# Tuning an antibody interface against Caur_2542

The target is the UPF0173 metal-dependent hydrolase Caur_2542 from Chloroflexus aurantiacus.

Target sequence: MATLGRNVTITLIGHGTFHLTTPEGRNILIDAWVDGNPVCPEPWKARVRENLAAIFVTHGHFDHIADLVDLARETGATVVCQYDMVPYLEGEGIPAAQLVGFNKGGTVTVADVRATMTTAHHSSTIYENGQIINLGTAAGYVLRFSNGFTVYHTGDTCVTMDMQIIGELYRPDLVILPIGDHFTMDPRQAAYALKLIGAKYAIPEHYGTFPILTGTPEALIEHCREFGVTTEVIALKPGESVS

Starting antibody Fv, numbered sequentially along each chain: VH: EVQLVQSGAEVKKPGESLRISCKGSGYSFTSYYMHWVRQAPGQGLEWMGGINPSGGSTGYNQKFQGRVTISADKSISTAYLQWSSLKASDTAMYYCARLGYDFRGPFYFDYWGQGTLVTVSS VL: AIQLTQSPSSLSASVGDRVTITCSATQSVKWMHWYLQKPGQSPQLLIYLGSNRASGVPDRFSGSGSGTDFTLKISRVEAEDVGVYYCMQALRYPWTFGQGTKVEIK

Predicted structure:
């Protein structure tokens, strides 16, 4: 397993949900499918709640927000999301004081993390009582920690030239990106995304949880060779950490 | 076609061990979670827990944690529910059920086994 | 644990009747599933995610509702609809079922 050596611990909770411990020891979550997430290890259901400072939300699909309201209310964590999700989440019972809404290109500081919201090309809706509720557009995040370590979480997306711009402006050390195919990039597209971004490390996500999500880390690595991409792929199993 | 075939009825005494089985066919066994649901005589349905047969990870309803063990042998597409020491209160019908999914919401049980009646009496 | 309460607990209907069963949750679950257990059989999926009929389920069955209150309707009951109907939530562990609604057909 690779060593980051930057006092950041990154754990795959399952599917698209990640837990991070920052250099200053603050705990954050990216997305919130935990209690009902079939791949989430039982010990991590309790551990994600411990001293949780913030939850960053990429978009409103079930497999990313199913436990968001419960986690936010139980922990008091700040919920950071696309602005147009705020009224929906407030109506669901998250106190307004916990909600930080902003939009693409903006930067907010929550805990010891400077978070810039990026584009992601994906829908953002929730299905409720036979109706589709629009939750704005999907997002990614560039997370800049106090020691300069930088994580780019693409969110659910296709490959896009915006990734080259993000790579040039922010020089992320590590990228978290989907490889599952069907709803997001397949492994070949994700390898090309890594070429555009130029990060040292990549953690694949959003694969295998549902049978239709057929991408694999092995396929990603093979296509990285195809494109001459030197990014080191760190394939975490649910509950595994890299630090 | 998807089929879940369970082992036959069991009559046991308190303190005895027991393992019942559920064999899945007509689908990729490791691509779906397998869960167990209990129905005591004359009672409703009660979720017990389940397993991811690909990696073997399990989750339990706290009520049954430590009372039963859920396992799977993916080489023969079979899930198991096991007691090390039965009690009379374990008398019930036990169903295995496959965890269906739709990307818009939580899981549901799309196919069920025929049930295994377990009777525990002195 | 999220408790689900069904109403009525039992009913008797004639073929052709409209039947309505409700399910109330102690907290918001947003998505309710419904199962039918016919006499002597295992449960079978009827409705998932509030309103979607499972494969092979006739269109006389419909589901609706949101938040804490959900409804299953049978527009014109047939003799084969006899059994116990259960609602279920799987949003939060432990997953829970309603206590059941027994439907008898005259």
């Amino acid at each position: 397993m690779a060593t980051l050596g930057r006092n950041v611990t990154i754990t795959l909770i399952g599917h698209g949900t990640f837990h991070l411990t920052t250099p200053e020891g603050r705990n954050i979550l990216i997305d919130a499918w935990v209690d009902g997430n079939p791949v989430c290890p039982e010990p991590w259901k309790a551990r994600v709640r411990e001293n949780l400072a913030a939850i960053f939300v990429t978009h409103g699909h079930f497999d990313h927000i199913a436990d968001l309201v419960d986690l936010a209310r139980e922990t008091g964590a700040t919920v950071v999301c696309q602005y147009d999700m705020v009224p929906y989440l407030e109506g669901e019972g998250i106190p307004a004081a916990q909600l930080v809404g902003f939009n693409k290109g903006g930067t907010v500081t929550v805990a010891d993390v400077r978070a810039t919201m990026t584009t992601a090309h994906h829908s953002s809706t929730i299905y409720e009582n036979g109706q589709i509720i629009n939750l704005g557009t999907a997002a990614g995040y560039v997370l800049r920690f106090s020691n300069g370590f930088t994580v780019y979480h693409t969110g659910d997306t296709c490959v896009t030239m915006d990734m080259q711009i993000i790579g040039e402006l922010y020089r992320p050390d590590l990228v978290i990106l989907p490889i599952g195919d069907h709803f997001t990039m397949d492994p070949r597209q994700a390898a090309y995304a890594l070429k555009l971004i130029g990060a040292k490390y990549a953690i694949p996500e959003h694969y295998g949880t549902f049978p239709i999500l057929t991408g694999t880390p092995e396929a990603l690595i093979e296509h990285c060779r195809e494109f001459g991409v030197t990014t080191e792929v760190i394939a975490l199993k649910p509950g595994e950490s890299v630090s | 076609e998807v089929q879940l075939v369970q082992s036959g009825a069991e009559v046991k005494k308190p303190g005895e061990s027991l393992r019942i089985s559920c064999k899945g066919s007509g689908y990729s066994f490791t691509s779906y979670y397998m869960h167990w649901v209990r129905q005591a005589p004359g009672q409703g349905l009660e979720w017990m827990g389940g397993i991811n047969p690909s990696g073997g990870s399990t989750g339990y309803n706290q009520k049954f944690q430590g009372r039963v063990t859920i396992s799977a042998d993916k080489s023969i597409s079979t899930a198991y529910l096991q007691w090390s020491s039965l009690k009379a209160s374990d008398t019930a019908m036990y169903y295995c059920a496959r965890l269906g999914y739709d990307f818009r919401g939580p899981f549901y049980f799309d196919y069920w086994g025929q049930g295994t009646l377990v009777t525990v009496s002195s | 644990a999220i408790q689900l309460t069904q109403s009525p607990s039992s009913l008797s209907a004639s073929v052709g009747d409209r039947v309505t069963i409700t399910c109330s949750a102690t907290q918001s679950v947003k998505w309710m599933h419904w199962y039918l257990q016919k006499p002597g059989q295992s449960p079978q999926l009827l409705i998932y995610l509030g309103s979607n009929r499972a494969s092979g389920v006739p269109d006389r069955f419909s589901g609706s509702g949101s938040g804490t209150d959900f409804t299953l309707k049978i527009s014109r009951v047939e003799a084969e609809d006899v059994g116990v109907y259960y609602c279920m939530q799987a949003l939060r562990y432990p997953w829970t079922f309603g206590q059941g609604t027994k439907v008898e057909i005259k």

Every structure and every effect on binding described here comes from a computational prediction, and none has been measured.

## The CDR3 loops and heavy CDR2

Carrying heavy F103W, light L91F and light W95Y, all in the CDR3 loops, the first candidate is predicted to bind much like the starting antibody. Heavy residue 103 leaves target Phe183, Phe210 and Ile212 for target Tyr127 and Ile132. Light residue 91 exchanges its contact with target Phe62 for a backbone hydrogen bond to target Gly36, while light residue 95 finds no lasting partner. The exchanges may simply cancel, and the starting antibody remains the working design.

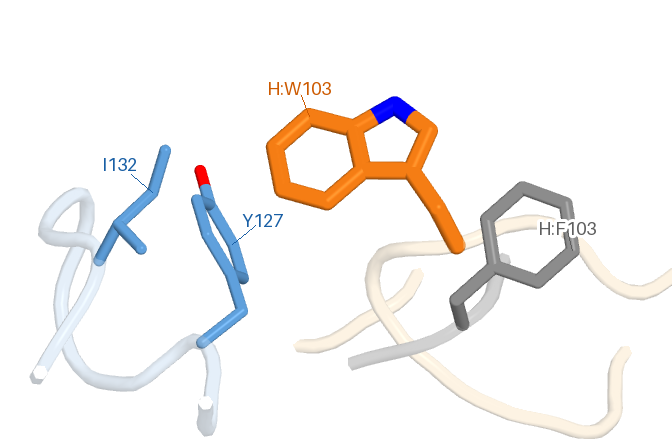
Heavy F103W near target Tyr127 and Ile132, with the old binder laid onto the new pose, the old side chain gray, the new one orange and target residues blue. Only one of the repeated predictions is pictured each time, with dashes for its possible hydrogen bonds; the text follows the consensus of the predictions, so the two can differ.

The heavy G59N and light L91W variant is a keeper, predicted to bind the target better. Glycine offers no side chain, whereas heavy Asn59 in CDR2 hydrogen bonds to the backbone of target Pro38. Light residue 91 moves from target Phe62 to rest its broad ring on Ala66 in a target helix. Salt bridges also form from light Lys30 to target Glu128 and from light Arg92 to target Asp67. Either mutation could be responsible, and both enter the working design.

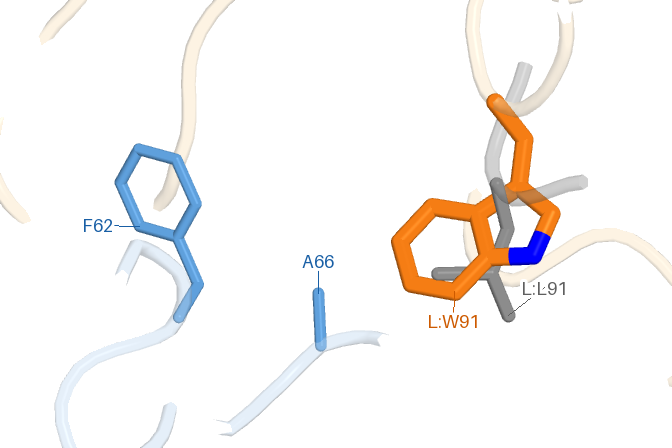
Light L91W with target Phe62 and Ala66.

## The heavy chain around target Pro211 and Tyr127

Carrying heavy S31D in CDR1, the binder is expected to bind like the working design. Serine and aspartate both only graze target Pro211 and Ile212, nonpolar loop residues that offer a carboxylate no charged partner. The working design keeps serine.

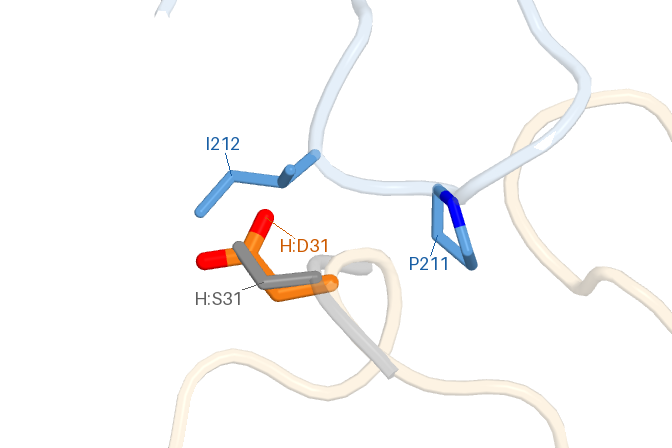
Heavy S31D beside target Pro211 and Ile212.

With heavy Y32M, S54A and R104F in place, the modelled binder appears to match the working design. Heavy Met32 stays as peripheral as the tyrosine, heavy Ala54 settles against target Pro211, and heavy Phe104 keeps the arginine's contact with target Tyr127 while adding Ile132. Heavy Phe107, however, loses target Pro38. The added nonpolar contact brings no net benefit, and the mutations are set aside.

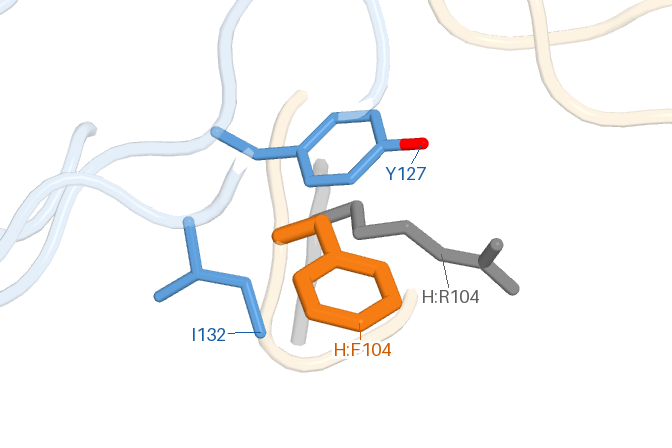
Heavy R104F with target Tyr127 and Ile132.

The heavy S31D and S54Y variant's predicted grip on the target is looser than before, so it is dropped. Where the serines only skim the surface, heavy Asp31 now meets target Ile212 and heavy Tyr54 lies against target Pro211 and Thr214. Light Lys30 loses its packing against target Glu128. Since S31D alone is neutral, the tyrosine or the pairing seems unfavorable in this setting, though the contacts do not show why.

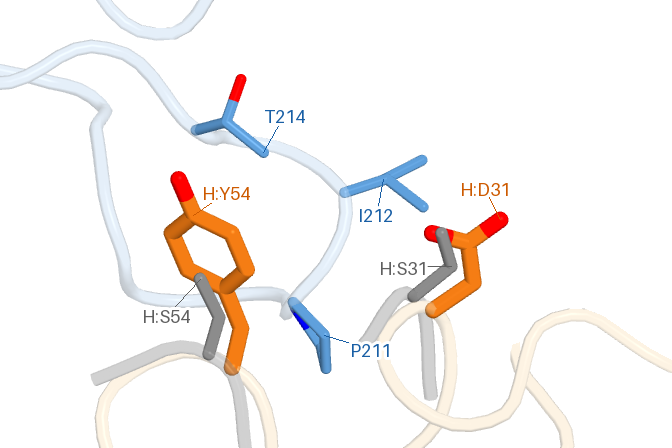
Heavy S31D and S54Y with target Pro211, Ile212 and Thr214.

## Heavy CDR2 and the interface rim

Here heavy N59G and light W95Y are examined. Predicted binding is diminished, and neither is kept. Returning to glycine removes the hydrogen bond to target Pro38, while light residue 95 remains unengaged. Heavy Phe107 also loses target Trp33, and light Lys30 loses its salt bridge to target Glu128. A reasonable inference is that heavy position 59 benefits from having a side chain, although this candidate does not separate the mutations.

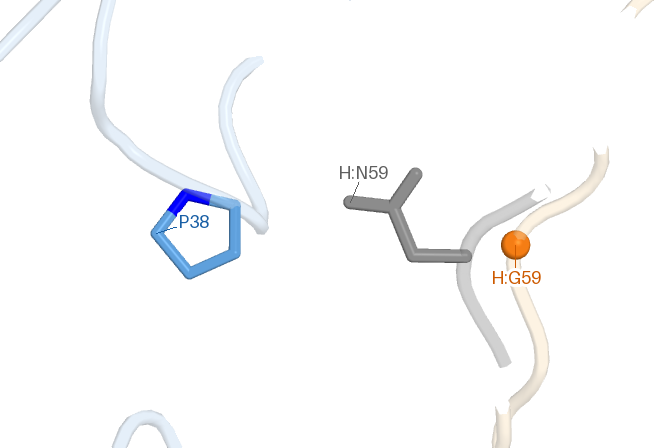
Heavy N59G beside target Pro38.

Carrying heavy Q65K in the framework and light S28K in CDR1, the binder is probably no different from the working design in predicted strength. Neither position holds a steady contact before or after. The added positive charges apparently have nothing to pair with in this pose, and they are not retained.

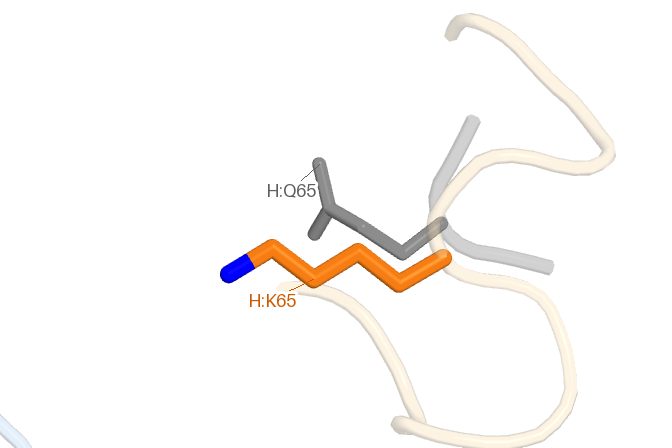
Heavy Q65K, with no target residue near enough to draw.

The heavy S31D and N59K variant is one to keep, with better computed binding. Heavy Asp31 still only brushes target Pro211 and Ile212, and its neutrality alone points to the lysine, or the combination, as the cause. Yet heavy Lys59 gives up the asparagine's hydrogen bond to target Pro38 and sits near target Lys45, where like charges should repel. The contacts do not explain this gain. Both mutations join the working design.

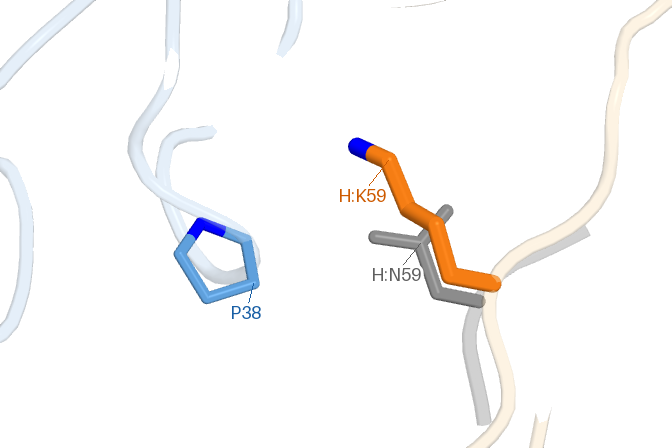
Heavy N59K beside target Pro38.

Carrying heavy S54Y, G55S and S57D in CDR2, the binder is predicted to bind better than the working design, and replaces it. Heavy Tyr54 reaches target Thr214, where serine only grazed Pro211, while heavy residues 55 and 57 have no stable contact in either form. The pose shifts: light Lys30 now hydrogen bonds to the backbone of target Ala66 and leaves target Glu128, and light Trp91 gains target Asp35.

Heavy S54Y has thus appeared in both a loss and a gain. Its new neighbors, including heavy Lys59, may change how the loop presents the ring, but no single mutation can take the credit.

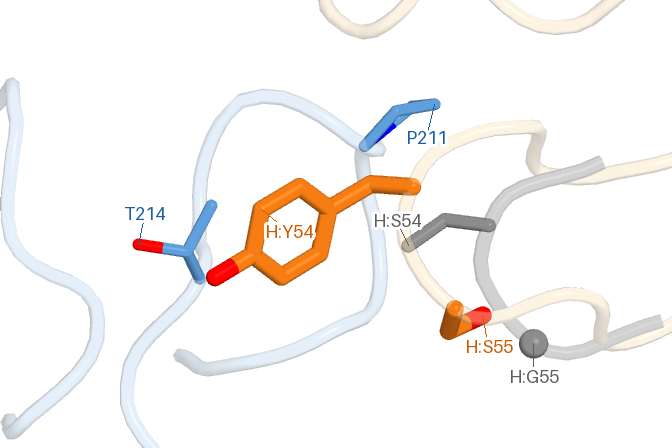
Heavy S54Y and G55S with target Pro211 and Thr214.

## Heavy CDR1 and CDR3

With heavy D31L and G105I in place, the modelled binder appears to underperform the working design. Heavy Leu31 keeps the contact that aspartate now makes with target Ile212 and adds a backbone hydrogen bond to it. Heavy Ile105 loses the glycine's faint contact with target Phe62. The pose moves, separating heavy Tyr101 from target Phe210 and light Lys30 from target Ala66. A branched side chain may fit poorly where CDR3 had a flexible glycine, but that mutation is not tested alone. Both are discarded.

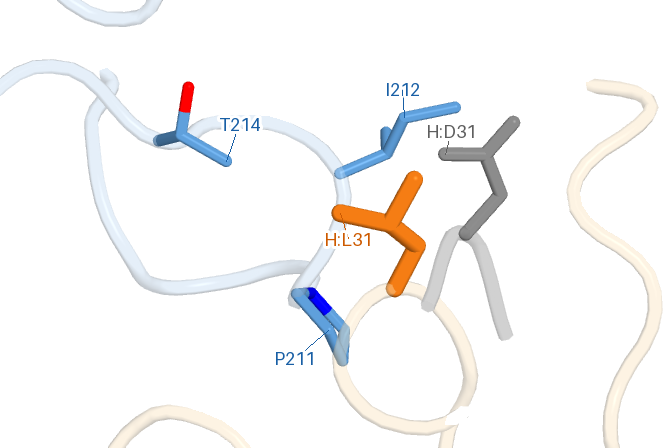
Heavy D31L with target Pro211, Ile212 and Thr214.

## The light chain loops

The light S28K variant's computed grip is no tighter or looser than before. In the present pose, the lysine forms a salt bridge with Asp70 on a target helix, where serine had no partner. Such a bridge may repay little more than the cost of taking water away from its charges. The working design is unchanged.

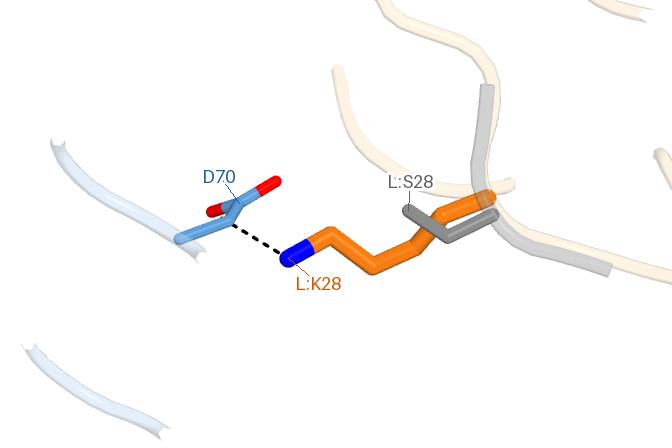
Light S28K with target Asp70.

Here light S55T, in CDR2, is examined. Predicted binding is unaffected. Threonine adds a methyl group at a position where neither residue steadily touches the target, and the mutation is left out.

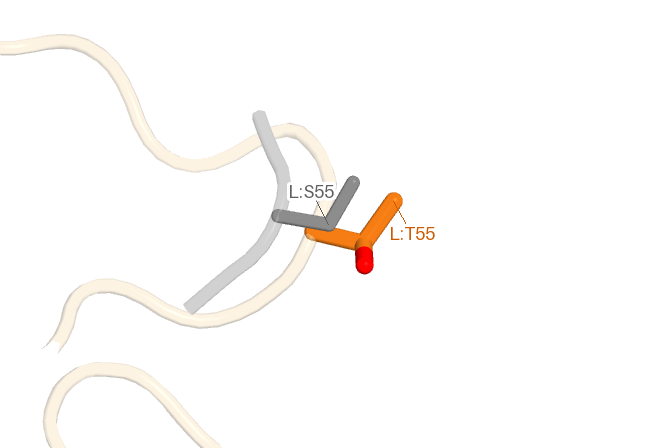
Light S55T, with no target residue close enough to show.

Carrying light S28K and W95Y, the candidate is predicted to be a slightly stronger binder than the working design, and both mutations are adopted. Light Lys28 again pairs with target Asp70, while neither tryptophan nor tyrosine at light position 95 holds a target contact. Because S28K alone is neutral, the small gain seems to need the tyrosine, perhaps through an indirect effect on light CDR3.

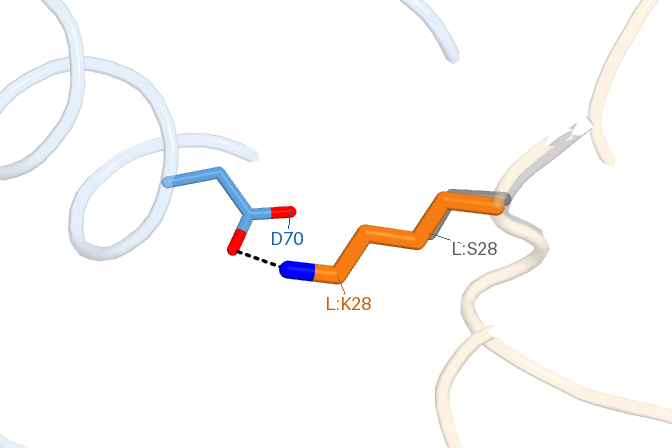
Light S28K and target Asp70 in the candidate that also carries light W95Y.

## The outer edges of CDR1 and CDR2

The heavy S28T and light S55T variant brings no predicted gain and no loss. Both mutations preserve a small hydroxyl side chain at a site with no lasting target contact, which fits the result. Neither is carried forward.

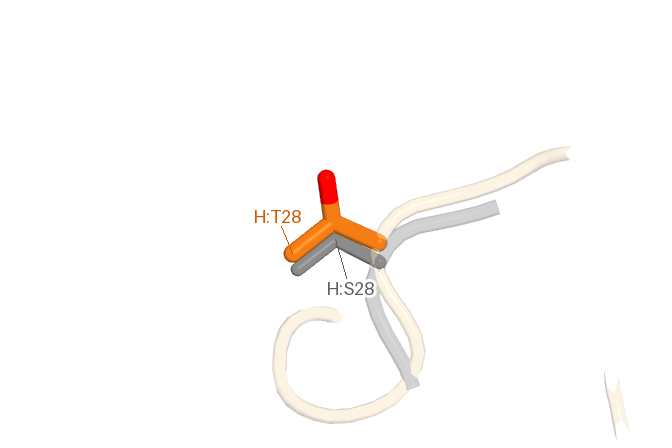
Heavy S28T, with no target residue within drawing range.

Carrying heavy D57E and light S55T, the binder is expected to bind like the working design, which stays as it is. Glutamate extends the negative charge at heavy position 57 a little farther but still finds no partner, and light residue 55 again has none.

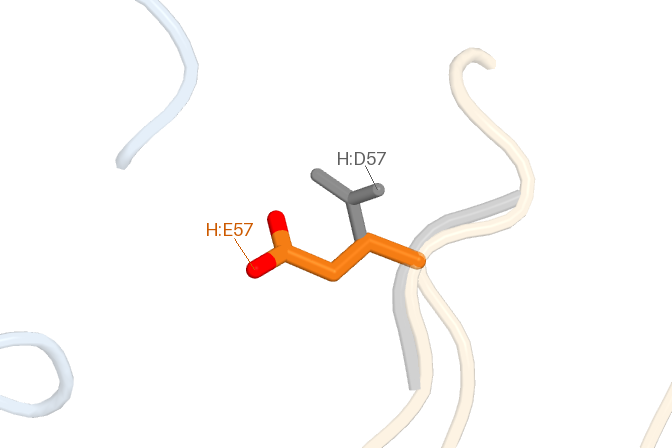
Heavy D57E, with no target residue near enough to appear.

With heavy S28T, heavy Y54N and light S55T in place, the modelled binder appears to match the working design and does not replace it. The threonines, like the serines, stay unengaged. Heavy Asn54 only skims target Pro211 and Thr214, giving up the tyrosine's closer contact with Thr214. This suggests that the ring is dispensable in the present CDR2 loop.

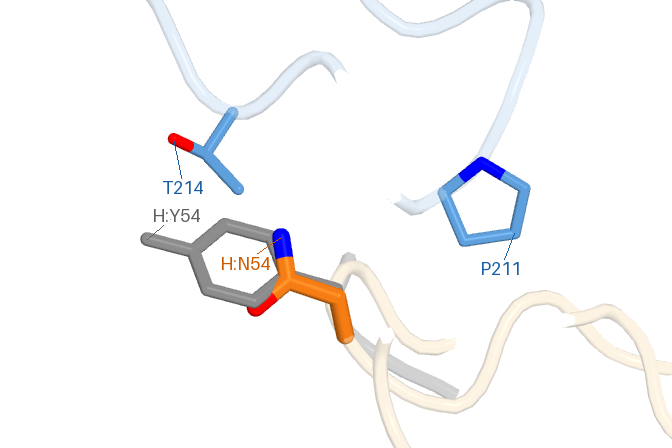
Heavy Y54N with target Pro211 and Thr214.

## Contacts with target Ala66, Pro38 and Phe210

The light K30L and Y93L variant's predicted grip is slightly looser than before, and it is set aside. Light Leu93 preserves the tyrosine's contact with target Pro38. Light Leu30, however, hardly reaches target Ala66 and loses the lysine's hydrogen bond to that backbone, while light Arg92 loses a salt bridge to target Glu42. A leucine side chain cannot donate a hydrogen bond, so lost polar contact is a plausible cause, though either mutation may contribute.

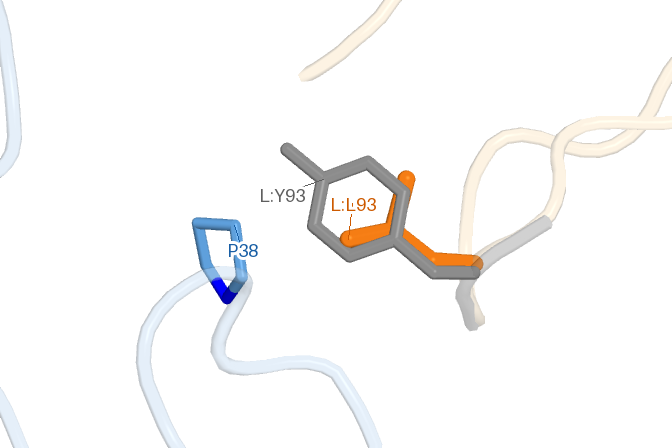
Light Y93L beside target Pro38.

Here heavy N52F, Y101W and F103W are examined. Predicted binding is greatly diminished, and the candidate is rejected. Heavy Phe52 gives up the asparagine's contact with target Pro211 and only brushes Gly208 and Thr209. Heavy Trp101 spreads from target Phe210 onto Pro211 and Ile212, while heavy Trp103 leaves target Tyr127 for Ile132. The pose shifts, and heavy Asp31, Tyr33 and Tyr54 lose target Ile212, Pro211 and Thr214, respectively. Enlarging these side chains together probably disrupts a close fit around the target loop.

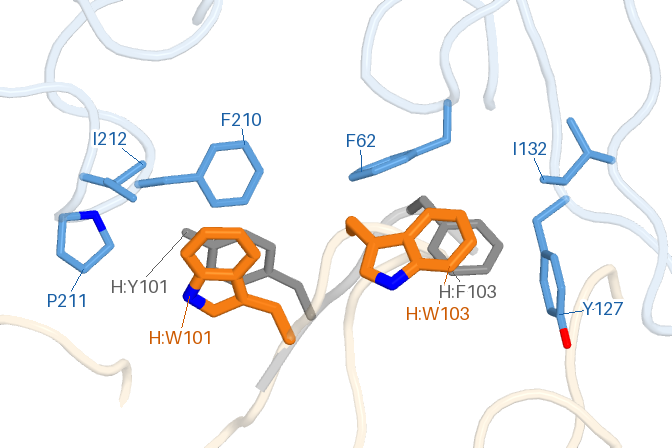
Heavy Y101W and F103W with target Phe62, Tyr127, Ile132, Phe210, Pro211 and Ile212.

## The interface as a whole

The best design carries heavy S31D, S54Y, G55S, S57D and G59K with light S28K, L91W and W95Y. It is predicted to bind far better than the starting antibody, and its interface is modelled with confidence.

Final sequence: VH: EVQLVQSGAEVKKPGESLRISCKGSGYSFTDYYMHWVRQAPGQGLEWMGGINPYSGDTKYNQKFQGRVTISADKSISTAYLQWSSLKASDTAMYYCARLGYDFRGPFYFDYWGQGTLVTVSS VL: AIQLTQSPSSLSASVGDRVTITCSATQKVKWMHWYLQKPGQSPQLLIYLGSNRASGVPDRFSGSGSGTDFTLKISRVEAEDVGVYYCMQAWRYPYTFGQGTKVEIK

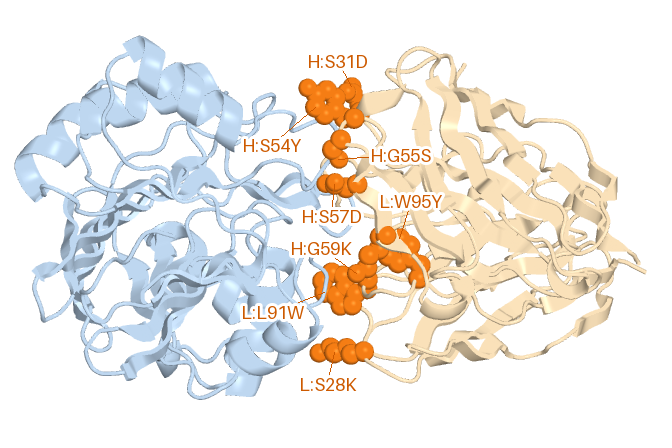
The whole final complex, with the target pale blue, the binder pale orange and side chains that differ from the start as orange spheres.

The predictions favor a heavy chain that fits closely around the target loop from Thr209 to Thr214. Heavy Tyr33 hydrogen bonds to the backbone of target Thr209 and joins the compact heavy Asn52 and Pro53 around target Pro211. Heavy Asp31 and Tyr54 flank them, with asparagine also tolerated at 54. In heavy CDR3, rings meet rings: Tyr101 and Phe107 cover target Phe210, Pro106 meets target Phe62, and Phe103 lies with Arg104 against target Tyr127. At heavy position 59, designs with asparagine or especially lysine fare better than those with glycine.

On the light chain, the predictions favor a large aromatic residue at 91, where tryptophan spans target Asp35, Gly36, Ala66 and Asp67, while light Tyr93 covers target Pro38. Long basic side chains surround them: light Lys30 bonds to the backbone of target Ala66, light Arg92 pairs with target Glu42, and light Lys28 pairs with target Asp70, though that bridge brings no gain alone.

The combinations to avoid, by these predictions, are added bulk at heavy 52, 101 and 103, leucine at heavy 31 with isoleucine at heavy 105 and, more mildly, leucines at light 30 and 93. Conservative changes at the unengaged edges offer little. Extra contact at a mutated site is no guarantee of better predicted binding, so each mutation is best judged together with its neighbors and the resulting pose.